# Reworking a Nanobody Surface Against a Plasmid Stabilization Protein

The target is a plasmid stabilization protein from Planctomycetia, and the binder is a nanobody of 123 residues. Every structure and outcome here was computed by a structure prediction model, and none has been confirmed by experiment.

Target sequence: MNGRISKRRAAERDLVDVFHYYLSKKTLKTARGFLTQAEATFERLAKMPSLGTRYHLPGRDDVEVRYMPISRFRMYIVFYRPATDGVEILRVIHGARDIESLAGLHPG

Starting nanobody: QVQLQESGGGLVQAGGSLRLTCALSERISSRYIMGWFRQPPGKEREFVASLRWGDGSTHYTDSVKGRFTISRDNAENTLYLQMNSLKTEDTAVYYCAAGDYDFATLEHLFSYWGQGTQVTVSS

Predicted structure:
Amino acid sequence: MNGRISKRRAAERDLVDVFHYYLSKKTLKTARGFLTQAEATFERLAKMPSLGTRYHLPGRDDVEVRYMPISRFRMYIVFYRPATDGVEILRVIHGARDIESLAGLHPG
Amino acid sequence: QVQLQESGGGLVQAGGSLRLTCALSERISSRYIMGWFRQPPGKEREFVASLRWGDGSTHYTDSVKGRFTISRDNAENTLYLQMNSLKTEDTAVYYCAAGDYDFATLEHLFSYWGQGTQVTVSS
Repeated sequence: MNGRISKRRAAERDLVDVFHYYLSKKTLKTARGFLTQAEATFERLAKMPSLGTRYHLPGRDDVEVRYMPISRFRMYIVFYRPATDGVEILRVIHGARDIESLAGLHPG
Repeated sequence: QVQLQESGGGLVQAGGSLRLTCALSERISSRYIMGWFRQPPGKEREFVASLRWGDGSTHYTDSVKGRFTISRDNAENTLYLQMNSLKTEDTAVYYCAAGDYDFATLEHLFSYWGQGTQVTVSS
């Protein structure tokens, strides 16, 4: 059974930004490798939405947000929520950033 | 299905300028990313610059920042690369590339390529 993967616009923007980072600093091959590993991680989460760690949003105990590092690019963290038939990818963020100040972690 | 055709390459002396043009065969959605890549003699193809069609935001490889400018003309359905202060190491075949960053096609970023245009910078 393959779960569905949807991405918020902010997550799409995050992926493209990291792709460009690797394009400018490494190679097209590495930049594509990041996207391949991100997609593989999303597929794992869609099959098993509870796999990531619960992230507690202040003031929103009724909202389930989870996170997991991207395979082979573990400095980048996927934030997602389980959905009825898969997952919704919320953000893809470098783990050194101030996560709580970032927009786009709200469920839509 | 979009086809890309580069033009504007040629021979130029170091310190000179060239403007490359990429004509698109059809209008593209705001979710496309366009880019310029180059392949120097005996080397792998490398990234030069990109532009998000929808909002016009740009990215550049470090070696061209301040010298090259990527831009677009929505009405003419055309992408440009203005190359100033050219150096001999800028010698390469330059390729226009495009891809749709829609969720379902994310791995297709820069999947459409032109034929290339030669830029040769002499000392």

Numbering runs sequentially along each chain and does not follow an antibody scheme.

The site is mostly helical. Its greasy center includes the target's L15, V16, F19, L23, L28 and L35, with H20 beside it and charged residues such as R13, K25, R32 and E39 around it. In the starting design, the binder's I33 packed on V16 and H20, S50 hydrogen-bonded to H20, and D62 formed a salt bridge with K25. In CDR3, Y101, L106, L109 and F110 covered much of the greasy center.

Each round below changed the best design so far.

## Round 1: R52Y, F103R, F110Q

Looking at R52Y, F103R and F110Q together, the predicted binding verdict was unfavorable, and the best design so far stayed as it was. In that design, R52 sat near the target's R13, a like charge, while F103 only grazed K7 and E39. F110 packed on F19 and made a backbone hydrogen bond to R32. The model placed the variant without confidence, so its new contacts are unknown. One possible reason is that polar glutamine was a poor stand-in for phenylalanine against F19.

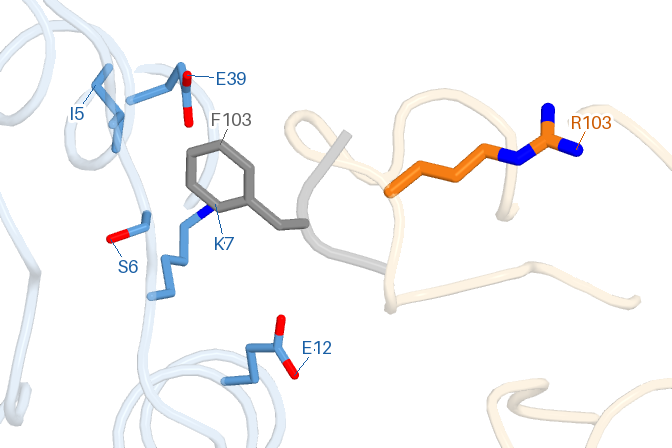
Close-up of F103R, laid onto the earlier design's pose, with the old side chain in gray, the new one in orange and target residues including K7, E12 and E39 in blue. Throughout, dashed lines are the polar contacts of just the one model drawn; the description keeps to bonds found in a majority of the models.

## Round 2: S50P, L106P, L109F

Carrying S50P, L106P and L109F, the binder was greatly impaired in predicted binding relative to the best design so far, which was kept. S50 had hydrogen-bonded to the target's H20, L106 had packed on L15 and L35, and L109 on F19 and L35. No reliable placement emerged for the replacements. Proline has no hydroxyl, so the loss of the S50 bond may have contributed, though three mutations arrived together.

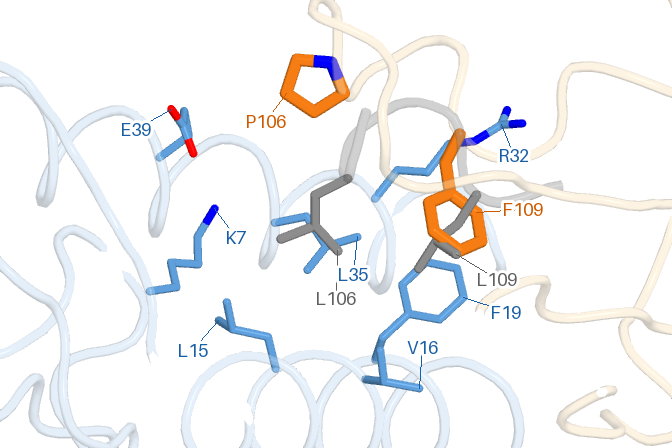
Close-up of L106P and L109F, laid onto the earlier design's pose, near the target's L15, F19 and L35.

## Round 3: F103L, F110K

Model output for F103L with F110K: much weaker predicted binding to the target, so neither mutation was carried forward. F103 had made only slight contact with the target's K7 and E39, whereas F110 had packed on F19 and bonded to R32 through its backbone. The variant's pose was too uncertain to read. Lysine's positive charge probably suited the greasy F19 poorly.

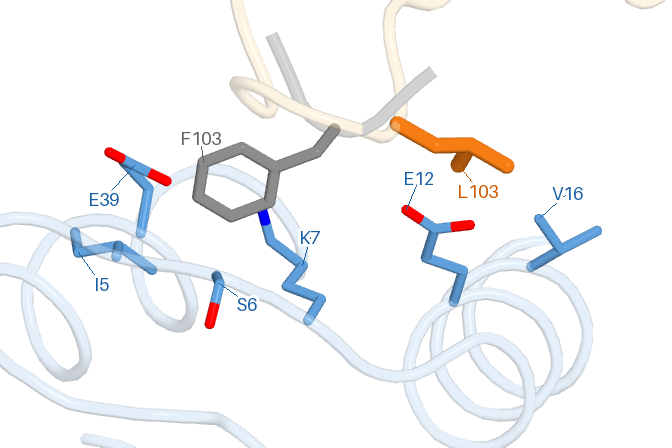
Close-up of F103L near the target's K7, E12, V16 and E39.

## Round 4: F103Y, L109E

On this prediction, F103Y and L109E together would make binding much weaker, and the best design so far was unchanged. The mutation at 103 touched a residue at the edge of the contact, near the target's K7 and E39. The one at 109 replaced a leucine packed between F19 and L35. The model could not settle the new arrangement, but a negative charge facing two greasy residues is a plausible cause.

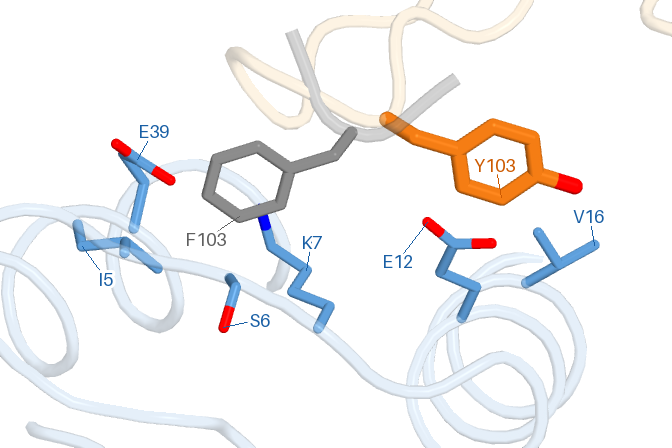
Close-up of F103Y near the target's K7, E12, V16 and E39.

## Round 5: S50T, L109F

Predicted affinity for the variant with S50T and L109F went down, and both mutations were dropped. S50 had packed on and hydrogen-bonded to the target's H20, and L109 had packed on F19 and L35. Threonine keeps the hydroxyl and phenylalanine stays greasy, so lost chemistry is not an obvious explanation. Both are bulkier, which may have mattered, but with no dependable pose the contacts cannot say.

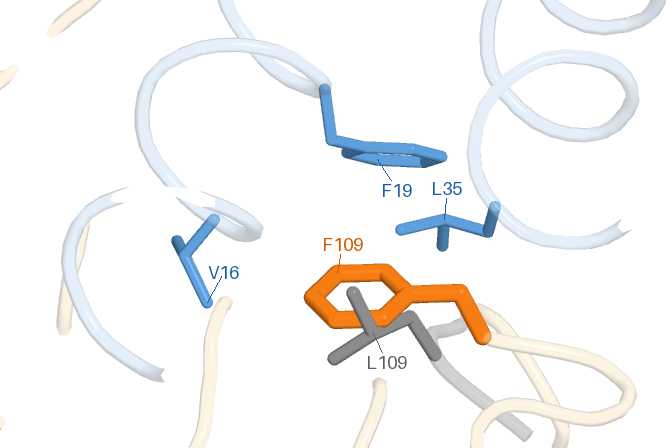
Close-up of L109F near the target's V16, F19 and L35.

## Round 6: S50A, F110E

S50A and F110E on the target: a probable impairment, and a large one by this prediction. The best design so far was retained. S50 had bonded to the target's H20, while F110 had packed on F19 and held R32 through a backbone hydrogen bond. The variant's contacts could not be trusted. Alanine cannot replace the serine hydroxyl, and glutamate brings charge to a greasy spot, so either change could have hurt.

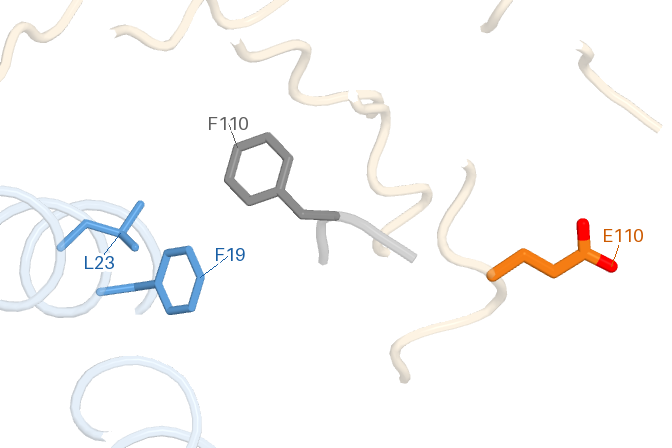
Close-up of F110E, laid onto the earlier design's pose, near the target's F19 and L23.

## Round 7: F103W, F110W

Looking at F103W with F110W, the predicted binding verdict was strongly unfavorable, leaving the best design so far in place. F103 had lain close to the target's K7 and E39 without much contact, and F110 had packed on F19. Tryptophan preserves aromatic character at both positions but is larger. Crowding is therefore a reasonable guess, although the uncertain pose cannot confirm it.

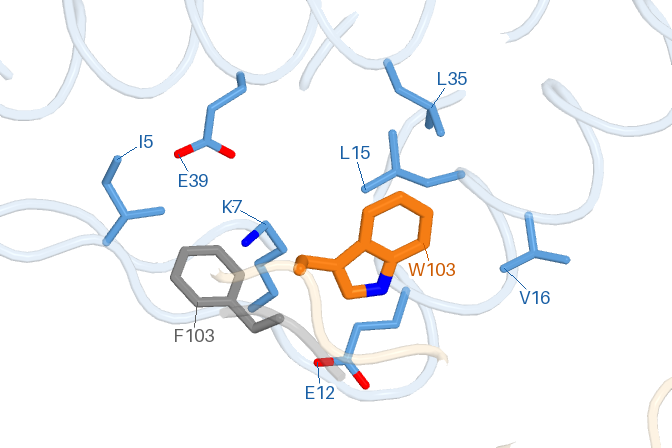
Close-up of F103W near the target's K7, L15, V16, L35 and E39.

## Round 8: F103V, F110L

Carrying F103V and F110L, the binder was essentially unchanged in predicted binding relative to the best design so far, and the mutations were not kept. V103 lost F103's faint contact with the target's K7 and E39. L110 reproduced what F110 had done, packing on F19 and keeping the backbone hydrogen bond to R32. Leucine is also greasy, which probably explains why the swap was tolerated. Elsewhere, the binder's K65 came near K25, a like charge.

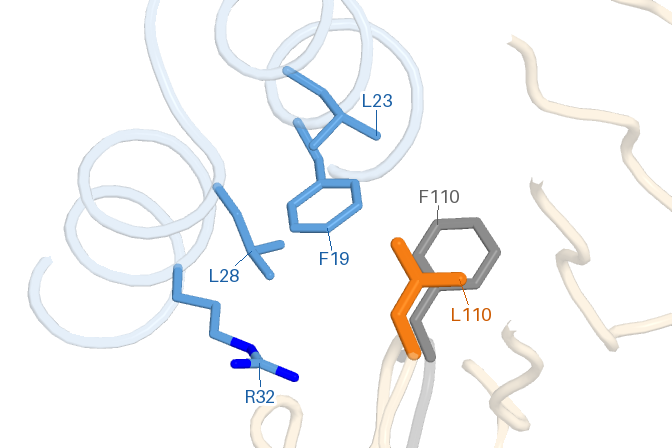
Close-up of F110L near the target's F19, L23, L28 and R32.

## Round 9: I33S, F110Q, S111G

Model output for I33S, F110Q and S111G: much weaker predicted binding to the target, so the best design so far stood. I33 had packed on the target's V16 and H20, and F110 on F19, while S111 had no steady contact. The new pose was unreliable. Two greasy side chains gave way to polar ones, a likely source of the loss, though their shares cannot be separated.

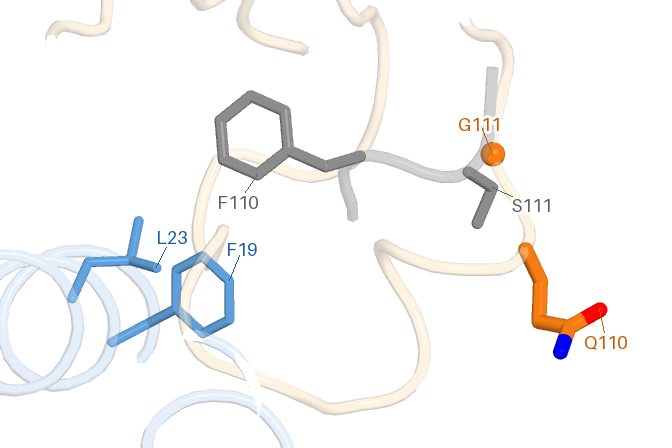
Close-up of F110Q and S111G, laid onto the earlier design's pose, near the target's F19 and L23.

## Round 10: L106I, L109I

On this prediction, L106I and L109I together would make binding no different, and neither was carried forward. I106 exchanged L106's contact with the target's L15 for one with T36 while staying on L35. I109 still packed on F19 and L35. Isoleucine and leucine are similar in size and greasiness, which fits the flat result. The binder's D55 also gained a salt bridge with R13, without a visible benefit overall.

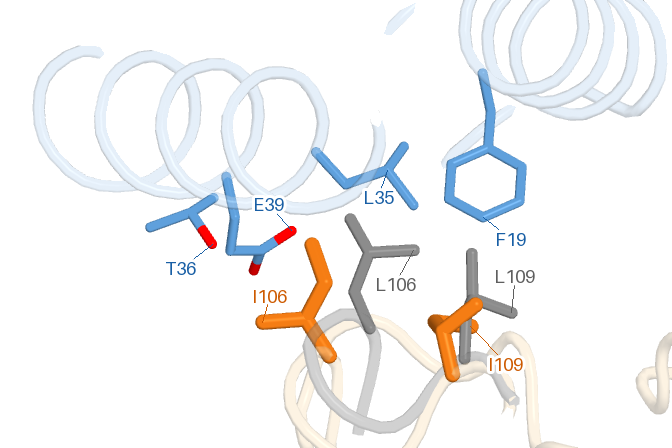
Close-up of L106I and L109I, with the old binder laid onto the new pose, near the target's F19, L35, T36 and E39.

## Round 11: G99I, L109F

Predicted affinity for the variant with G99I and L109F went up by a large margin, and it became the best design so far. G99 had no steady contact, but I99 packed on the target's F19. F109 kept F19 and L35, added R32, and made a backbone hydrogen bond to R32. The binder also shifted: F103 now packed on V16 and F19, while I33 and Y101 let go of V16. The added greasy surface probably helped, but the two mutations cannot be credited separately.

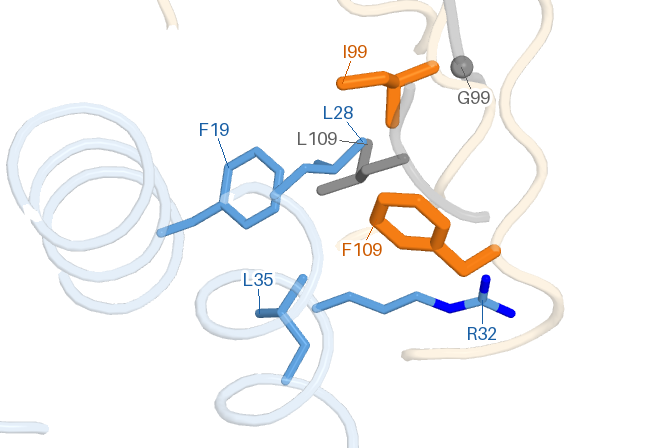
Close-up of L109F and G99I, with the old binder laid onto the new pose, near the target's F19, L28, R32 and L35.

## Round 12: R52H, Y101F, F109L

R52H, Y101F and F109L on the target: a probable impairment, predicted to be large, so I99 and F109 remained in the best design so far. H52 packed on the target's V16, which R52 had only brushed, and F101 extended Y101's contact with L35 to V16 and F19. L109, however, kept only L35, losing F19, R32 and the backbone bond. Leucine's smaller surface may explain part of the drop.

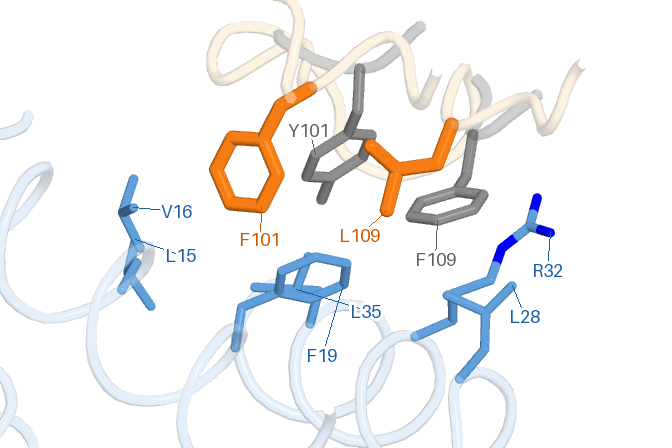
Close-up of F109L and Y101F near the target's V16, F19, R32 and L35.

## Round 13: Y101F, T105N, E107R

Looking at Y101F, T105N and E107R, the predicted binding verdict was strongly favorable, and all three entered the best design so far. F101 packed on the target's V16, F19 and L35, where Y101 had reached only L35. N105 remained a marginal contact near E39. E107 had no steady contact, but R107 packed on T36 and E39 and formed a salt bridge with E43. Arginine's positive charge suits those glutamates, a likely contribution to a gain that the three mutations share.

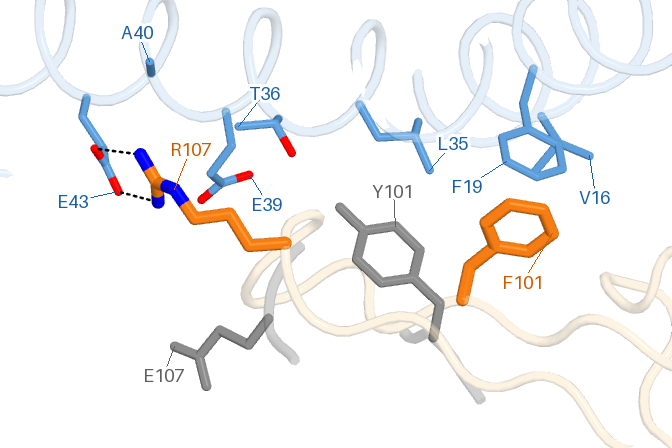
Close-up of Y101F and E107R near the target's V16, F19, L35, E39 and E43.

## Round 14: R52D, F101W

Carrying R52D and F101W, the binder was impaired in predicted binding relative to the best design so far, which kept R52 and F101. R52 had packed on the target's R13 and V16 and formed a salt bridge with D17. D52 barely reached V16 and H20. W101 held the same three residues as F101, so the listed contacts show no loss there. Swapping a positive charge for a negative one near D17 is a plausible problem.

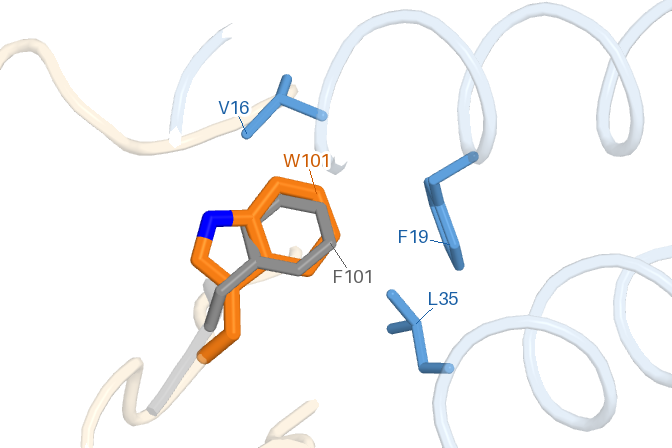
Close-up of F101W near the target's V16, F19 and L35.

## Round 15: L51Y, L106P

Model output for L51Y with L106P: much weaker predicted binding to the target, so both were left out. L51 had only skimmed the target's H20, and Y51 made no steady contact. L106 had become a hub, packing on K7, L15, L35, E39 and F42 with a backbone hydrogen bond to E39. P106 kept only packing on E39, and the whole pose shifted. Proline's smaller greasy surface probably served this pocket less well.

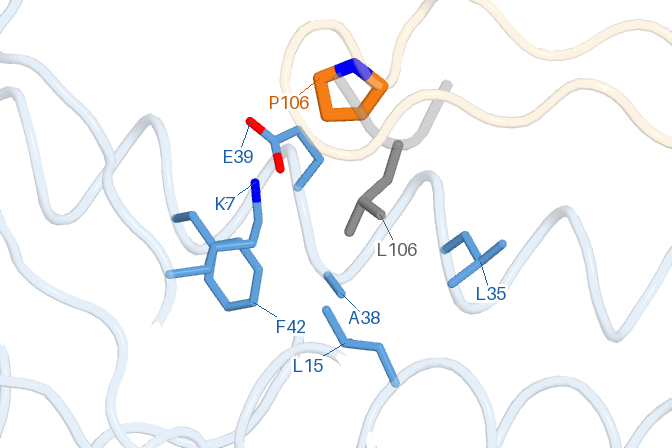
Close-up of L106P near the target's K7, L15, L35, E39 and F42.

## Round 16: R52H, T58A

On this prediction, R52H and T58A together would make binding stronger, and both joined the best design so far. H52 still packed on the target's R13 but gave up V16 and the salt bridge with D17. T58 had hardly met H20, and A58 made no steady contact. Meanwhile, the binder's D55 gained a salt bridge with R13. Histidine usually carries less positive charge than arginine, so it may have sat more comfortably beside R13.

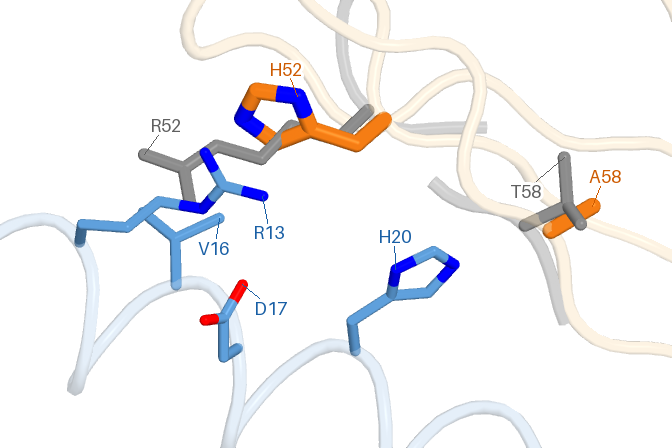
Close-up of R52H and T58A near the target's R13, V16, D17 and H20.

## Round 17: D55R, F103N

Predicted affinity for the variant with D55R and F103N went down, so D55 and F103 were retained. R55 traded the salt bridge with the target's R13 for one with D17, and H52 lost its packing on R13. N103 kept the backbone hydrogen bond to K7 and the contact with E12, but lost V16. Asparagine's polar side chain is a weaker match for greasy V16, which may account for part of the decline.

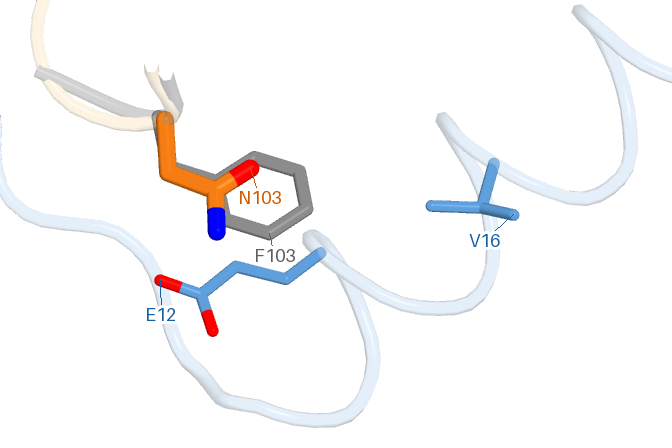
Close-up of F103N near the target's E12 and V16.

## The best design and what the target wants

The best design overall came from Round 16. It carries R52H, T58A, G99I, Y101F, T105N, E107R and L109F, and its predicted binding is far stronger than the start's.

Final nanobody: QVQLQESGGGLVQAGGSLRLTCALSERISSRYIMGWFRQPPGKEREFVASLHWGDGSAHYTDSVKGRFTISRDNAENTLYLQMNSLKTEDTAVYYCAAIDFDFANLRHFFSYWGQGTQVTVSS

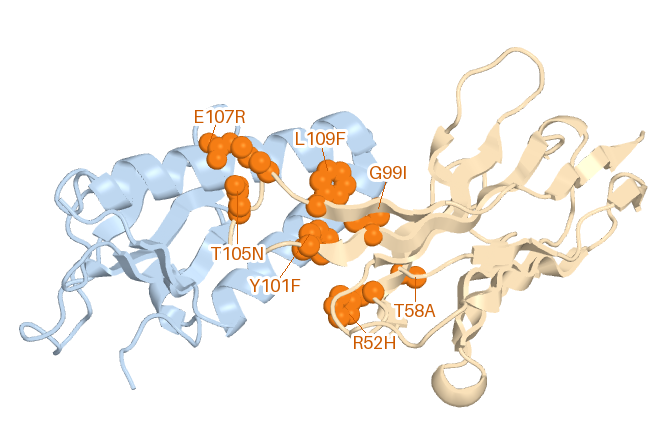
The whole final complex, with the target in pale blue, the binder in pale orange and the side chains that differ from the start as orange spheres.

The predictions favor a greasy CDR3 against the target's V16, F19 and L35. In the final model, I99, F101 and L106 fill that role, and F103 adds V16. Position 106 tolerated isoleucine, but both variants with proline there fell sharply. Position 109 depended on its setting: phenylalanine accompanied losses without I99 and a large gain with it. At 110, leucine was tolerated, while every variant with a polar, charged or tryptophan side chain there did worse, always alongside other mutations.

Around that core, the predictions favor matched polar contacts: a positive R107 facing E39 and E43, a negative D55 facing R13, and S50 bonded to H20. Histidine at 52 appeared in both a losing and a winning combination, so its value is less certain. The patterns to avoid are charge against the greasy center, proline at 106, and changes at S50, where each of the three replacements tried came with a loss. Because nearly every round combined mutations, these remain leads to test one at a time.